Scientist: How does a nanobody grip a surface where exposed valine and isoleucines lie among amides and charged side chains? That is the problem at this site on the nucleotide exchange factor GrpE from Chitinophagaceae.

The target sequence is: MQHTLAIINQVFEIKQKLEQDNLAGKFERNFNRLFSAFEEEGYTCNNPLGERYTDSRSDCTANIVGRESKNMMITQVIKPIIYQKENGALTLIQKGIVIVESK

The starting nanobody is: EVQLVESGGGLVQAGGSLRLSCAASGFSVSGNLATWYRQAPGKEREWVAAILLDDSTKYADSVKGRFTISRDNSKNTVYLQMNSLKPEDTAVYYCNVLETDPEGKIYNYWGQGTQVTVSS

Backbone model:
């Protein structure tokens, strides 16, 4: 379990770095299979990039860059949101760690 | 030991320049969010500049065009180059670096601050 979280986080980070260099497309099948394998083990990984951030959402820890406003958006994701499914119930086991900026 | 140490502050005349350094030990600045803040006496801490995970940079309007944030991964140091300094830039400057571990634990490192005083 502990190693699984670290593995998911490393796979997520590698995918992001490849996306930054426009290389992720070459590995799309590999990443799809990796995340499918995680889901078979009961782990759902959500990437909140581009979503609106408000203080009412409890699934992310936000790091504010620039001036705070009412219209904050998630512009970079350091760690994904991870849920674990057990006996049909989803439990949040990792909050997303995100950078938010005023739109 | 984990440490983040600012240096390079001092007394300078208006129009002058200073370069602040924020040297890290025990963790890396590479690929991490690094932020400079400042706090003048009797005022709240103000966000100044950030260098993001992808090395993109952001600046407060009050310093845009005058200040430049950068990092040197080989020296494990974040810099703030401050040009065309004004008396209103007088403050204690603080460096912050956000690091995370493989299990998603968050570490916020703060330096002790370095004083910048700009005389007219």
């Amino acid at each position: 379990m502990q190693h699984t979280l670290a593995i998911i986080n490393q796979v997520f980070e590698i995918k992001q770095k490849l996306e930054q260099d426009n290389l992720a497309g070459k590995f799309e099948r590999n990443f799809n299979r990796l995340f499918s394998a995680f889901e078979e083990e009961g782990y759902t990984c959500n990437n909140p990039l581009g979503e609106r951030y408000t203080d009412s959402r409890s699934d992310c820890t936000a790091n504010i860059v620039g001036r705070e406003s009412k219209n904050m958006m998630i512009t970079q994701v350091i760690k994904p949101i991870i849920y674990q499914k057990e006996n049909g119930a989803l439990t949040l086991i990792q909050k997303g760690i995100v950078i938010v900026e005023s739109k | 030991e984990v440490q983040l140490v600012e240096s390079g502050g001092g007394l300078v005349q208006a129009g002058g320049s200073l370069r602040l350094s924020c040297a890290a030990s025990g963790f890396s600045v590479s690929g991490n969010l690094a932020t400079w803040y400042r706090q003048a006496p009797g005022k709240e801490r103000e966000w100044v500049a950030a260098i993001l995970l992808d090395d993109s940079t952001k600046y407060a309007d009050s310093v845009k065009g005058r200040f430049t944030i950068s990092r040197d991964n080989s020296k494990n140091t974040v810099y703030l180059q401050m040009n065309s300094l004004k008396p209103e830039d007088t403050a204690v400057y603080y460096c912050n670096v956000l690091e995370t571990d493989p299990e998603g634990k968050i570490y916020n490192y703060w330096g002790q601050g370095t004083q910048v005083t700009v005389s007219s």

Colleague: All the structures and binding outcomes here come from computation, and none is a measurement. Numbering runs sequentially along each chain, without an antibody scheme. Each trial is compared with the parent sequence, the best design up to that point.

Scientist: What happens in the nanobody's CDR2 with A to Y at position 50 and L to I at position 53?

Colleague: The pair is predicted to weaken binding greatly. Binder A50 lies against target V65, and L53 against target I78. The variant cannot be placed reliably, so its contacts are unknown. Tyrosine may crowd the valine, but either change could be responsible.

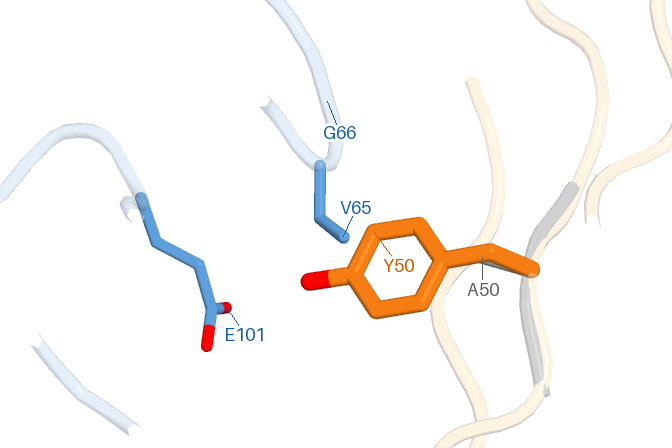
A to Y at position 50, overlaid on the parent pose near target V65, G66 and E101, with the old side chain gray, the new one orange and target residues blue. In every panel, a dashed line is a polar contact in that particular model; the text follows the consensus of the predictions, so the two can differ.

Scientist: And L to E at position 33, with P to I at position 102?

Colleague: These are expected to hurt badly. In CDR1, L33 touches target V65 and I99. In CDR3, P102 meets target A6, and its backbone hydrogen-bonds to target N9. No dependable pose emerges afterward. Burying a charge or loosening the loop could each explain that.

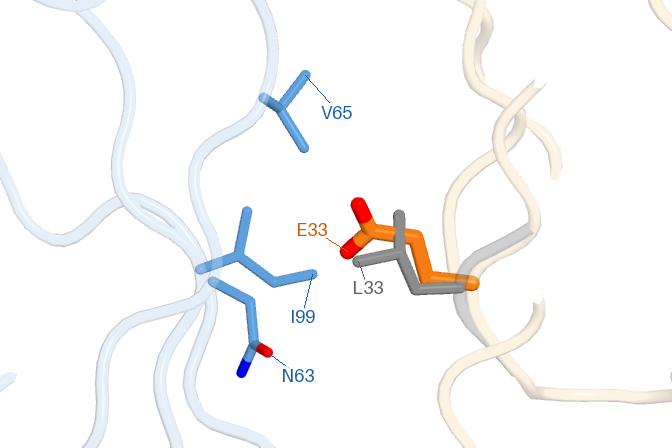
L to E at position 33, overlaid on the parent pose near target N63, V65 and I99.

Scientist: What about A to D at position 50?

Colleague: Predicted binding weakens sharply. Alanine offers target V65 a methyl group, while the aspartate variant has no trustworthy placement. A carboxylate there would probably lose water without gaining a polar partner.

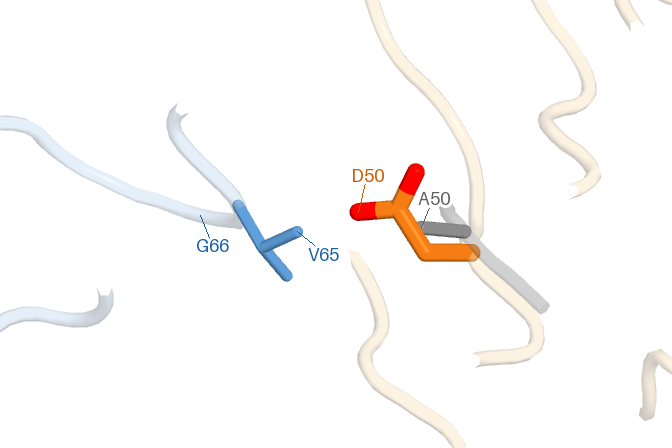
A to D at position 50, beside target V65 and G66.

Scientist: How does E to L at position 103 fare?

Colleague: It is predicted to strengthen binding, and joins the parent sequence. The CDR3 glutamate only grazes the target, whereas leucine settles against Q2, L5 and A6 on a target helix. That patch seems to prefer hydrocarbon to charge.

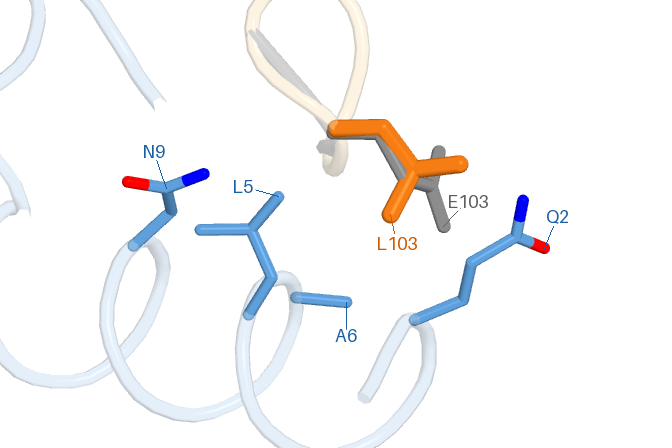
E to L at position 103, with target Q2, L5, A6 and N9.

Scientist: And L to R at position 53?

Colleague: That is expected to hurt severely. In the parent sequence, L53 contacts target I78 and I99, and its backbone hydrogen-bonds to target Q76. The variant's pose is uncertain, but a charged group plausibly suits those isoleucines poorly.

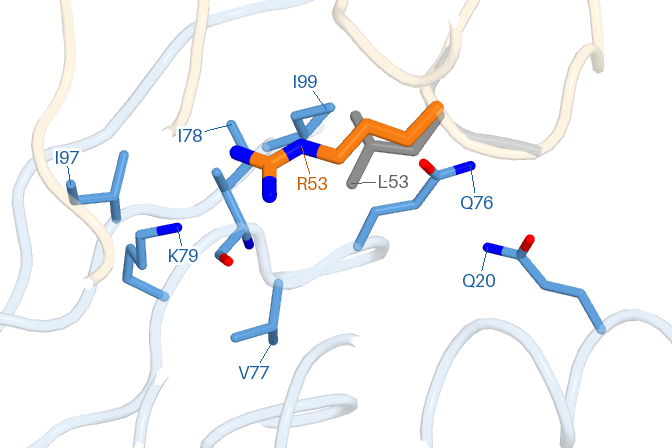
L to R at position 53, overlaid on the parent pose near target Q76, I78 and I99.

Scientist: What does K to R at position 58 do?

Colleague: It is expected to help, and is carried forward. The CDR2 lysine touches target V65 and forms a salt bridge with target E101. Arginine keeps both and also rests against that glutamate, perhaps because its flat guanidinium offers more surface.

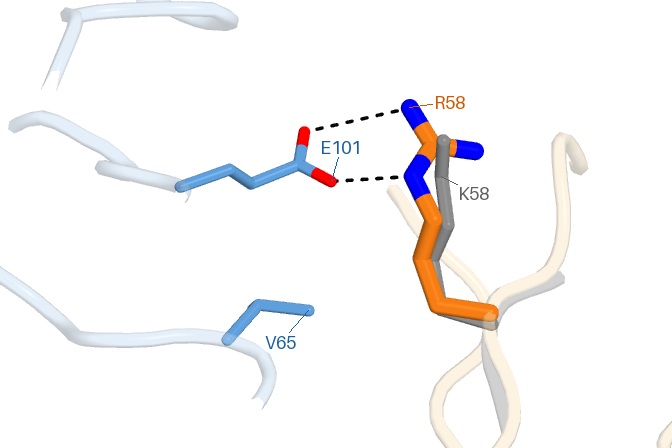
K to R at position 58, with target V65 and E101.

Scientist: And D to K at position 101 of the nanobody?

Colleague: The prediction is much weaker binding. Either residue only brushes target K79, but binder T100 loses its hydrogen bond to that lysine, and L103 leaves target L5. Placing a positive charge near another may shift CDR3.

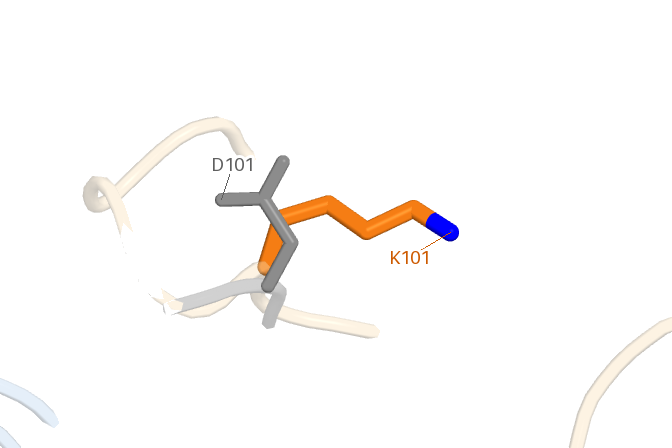
D to K at position 101, with no target residue close enough to draw.

Scientist: What about D to N at position 54 with T to L at position 100?

Colleague: Together they are predicted to weaken binding markedly. Binder N54 keeps the hydrogen bond to target Q76 but loses target Q20. Leucine at 100 touches target I78 and K79, giving up the hydrogen bond to K79 and contact with target I97. The binder's L53 backbone bond and L103's contact with target L5 also go. The missing hydroxyl may matter, though this trial doesn't isolate it.

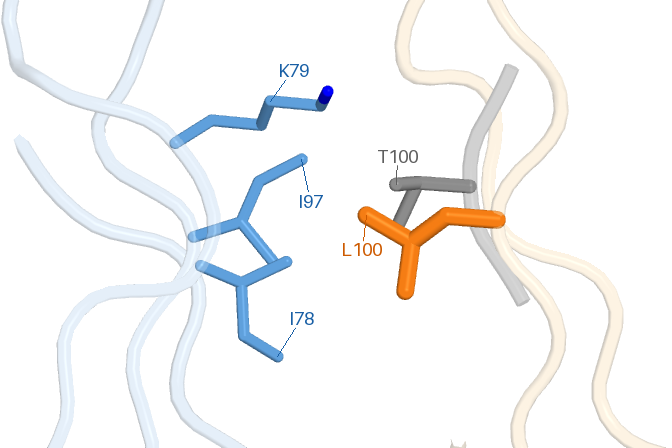
T to L at position 100, with target I78, K79 and I97.

Scientist: And G to I at position 104?

Colleague: It is expected to hurt a great deal. The glycine skims target N9, K79, Q94 and I97, while isoleucine finds no lasting contact. Binder T100 loses its hold on target K79 and I97, and L103 on target L5, suggesting that the branched side chain displaces the loop.

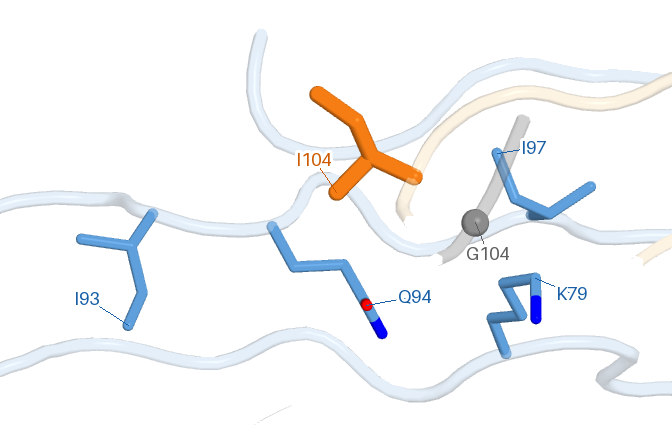
G to I at position 104, with target K79, I93, Q94 and I97.

Scientist: How about L to F at position 33?

Colleague: Predicted binding weakens. The ring keeps target V65 and I99 and adds N63, but binder D54 loses target Q20 and T100 loses target I78. The extra bulk may nudge the whole interface.

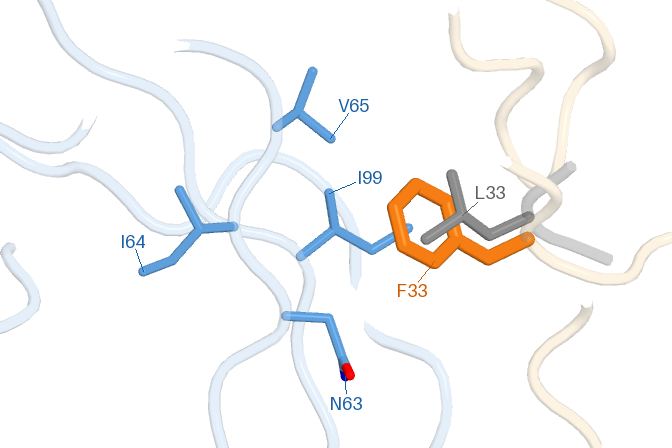
L to F at position 33, with target N63, I64, V65 and I99.

Scientist: And L to M at position 52, with L to V at position 98?

Colleague: Binding is expected to stay about level, so the parent sequence stands. Methionine keeps target Q76 and I99 and adds V65, while valine still reaches target N63. Both remain nonpolar and seem tolerated, though opposing effects could cancel.

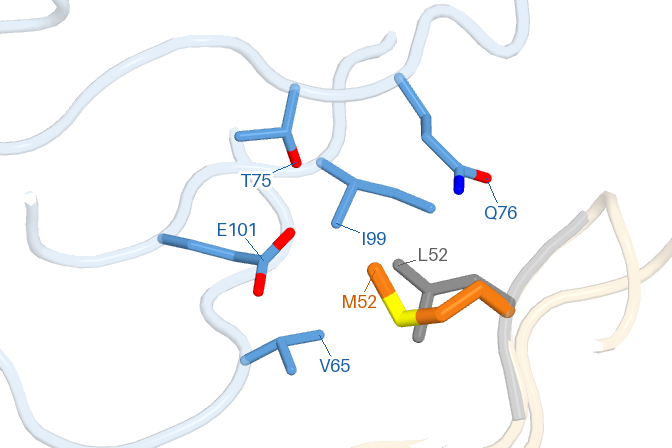
L to M at position 52, with target V65, Q76 and I99.

Scientist: What about D to T at position 54?

Colleague: This change is predicted to weaken binding. Threonine, like aspartate, touches target Q20 and hydrogen-bonds to target Q76, so the contacts don't explain the result.

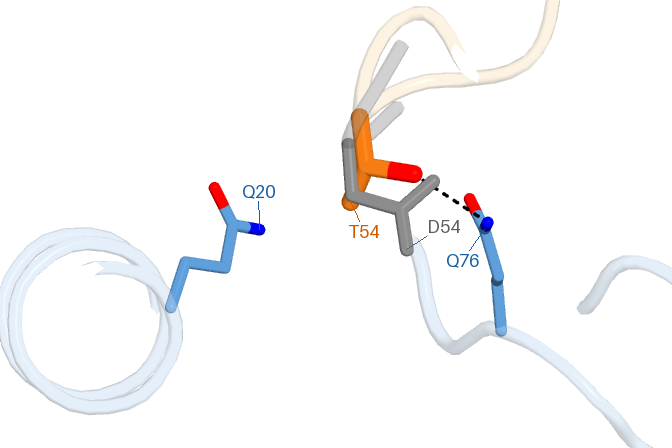
D to T at position 54, with target Q20 and Q76.

Scientist: And L to R at position 53, now with R58 in the parent sequence?

Colleague: Again, it is expected to hurt badly. Arginine forms a salt bridge with target E13 and hydrogen-bonds to target Q16 and the backbone of V77 and I78. However, leucine's contacts with target Q76 and I99 vanish, and binder T100 loses its grip on target I78 and K79. The new polar bonds apparently cannot repay those losses and the cost of shedding water.

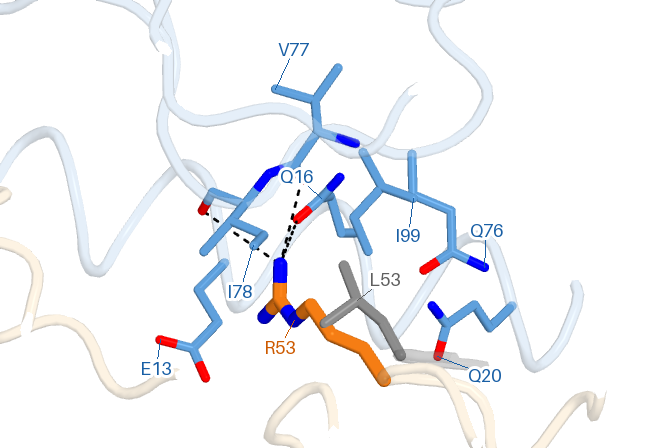
L to R at position 53, with target E13, Q16, V77 and I78.

Scientist: What does G to F at position 104 do?

Colleague: It is predicted to weaken binding greatly. Where glycine makes only glancing contact, the ring lies against target L5, A6 and N9. Yet binder T100 and L103 suffer the same losses as with isoleucine, which again suggests crowding.

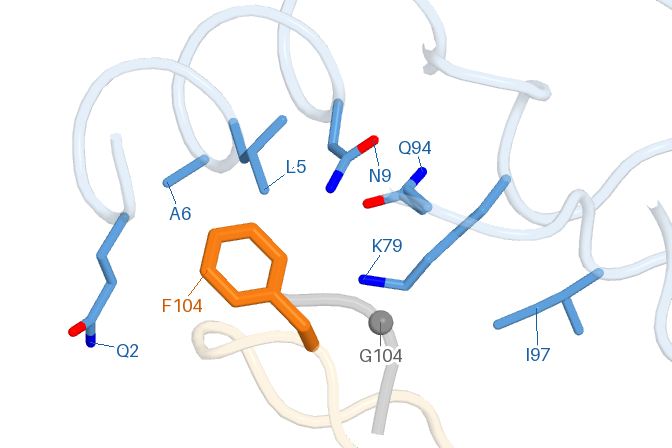
G to F at position 104, with target L5, A6, N9 and K79.

Scientist: And D to N at position 54, with L to H at position 103?

Colleague: The combination is expected to hurt. Asparagine keeps aspartate's contacts. Histidine touches target Q2 and hydrogen-bonds to its backbone, but gives up target L5 and A6. Lost nonpolar contact is a plausible cause, although removing the charge at 54 could contribute.

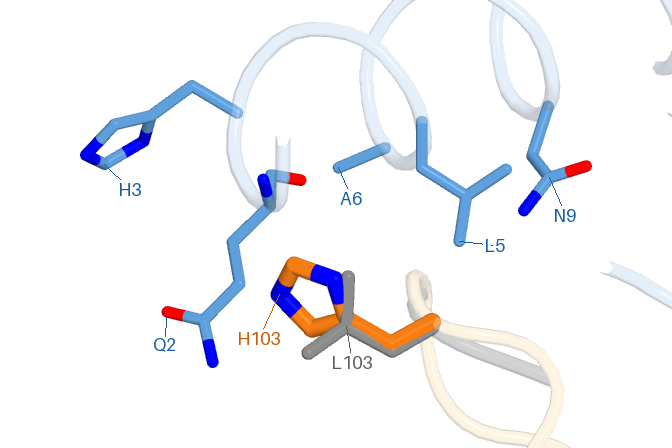
L to H at position 103, with target Q2, L5 and A6.

Scientist: How about N to L at position 32, with G to A at position 104?

Colleague: They are predicted to strengthen binding, and both are kept. Neither residue at CDR1 position 32 engages the target steadily. Alanine nestles against target K79 and Q94, which glycine only skims. Binder P102 gains contact with target A6, while L53, T100 and L103 lose target I99, I78 and L5, respectively. A methyl may fit where larger groups cannot, but neither change can take sole credit.

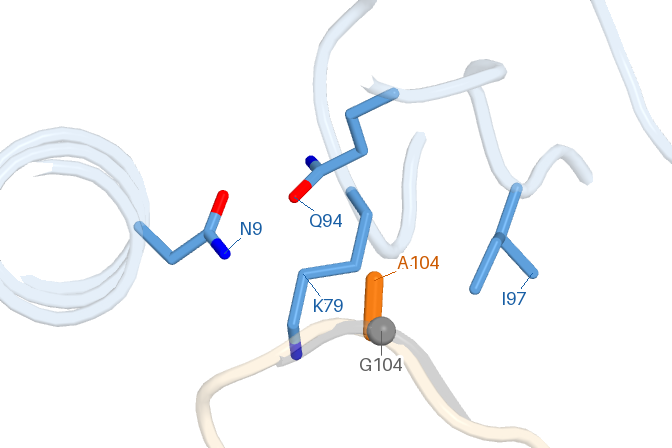
G to A at position 104, with target N9, K79, Q94 and I97.

Scientist: Which design comes out best overall?

Colleague: The one carrying L32, R58, L103 and A104, which is predicted to bind far better than the start.

Its sequence is: EVQLVESGGGLVQAGGSLRLSCAASGFSVSGLLATWYRQAPGKEREWVAAILLDDSTRYADSVKGRFTISRDNSKNTVYLQMNSLKPEDTAVYYCNVLETDPLAKIYNYWGQGTQVTVSS

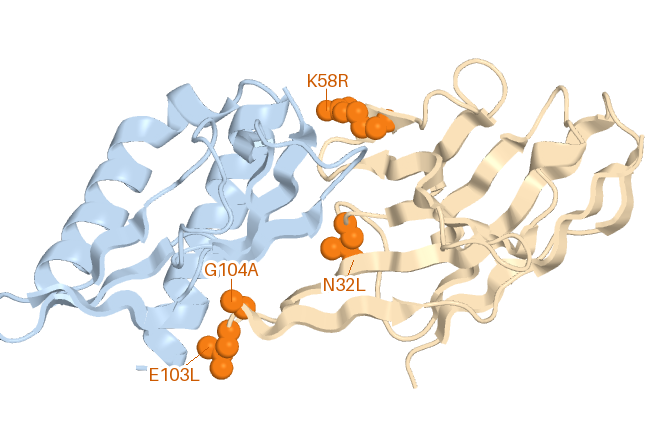
The final complex, with the target pale blue, the binder pale orange and side chains that differ from the start as orange spheres.

Scientist: So what does this target want from a binder?

Colleague: The predictions favor nonpolar cover for its strands and adjoining loop: binder L33 and framework W47 on target V65, L52 on target I99, L53 on target I78, L98 on target N63, and I106 on target T61 and I97. Polar anchors accompany them, with binder D54 bonding to target Q76, R58 to target E101, and T100 to target K79. At the helix, P102 supplies a backbone bond and leucine is favored at 103. Position 104 does best small, with alanine favored alongside L32.

The predictions disfavor aspartate at binder position 50, arginine at 53, threonine at 54, lysine at 101, phenylalanine at 33 and bulk at 104. Added contacts alone are a poor guide, especially when they come at the cost of T100's hydrogen bond.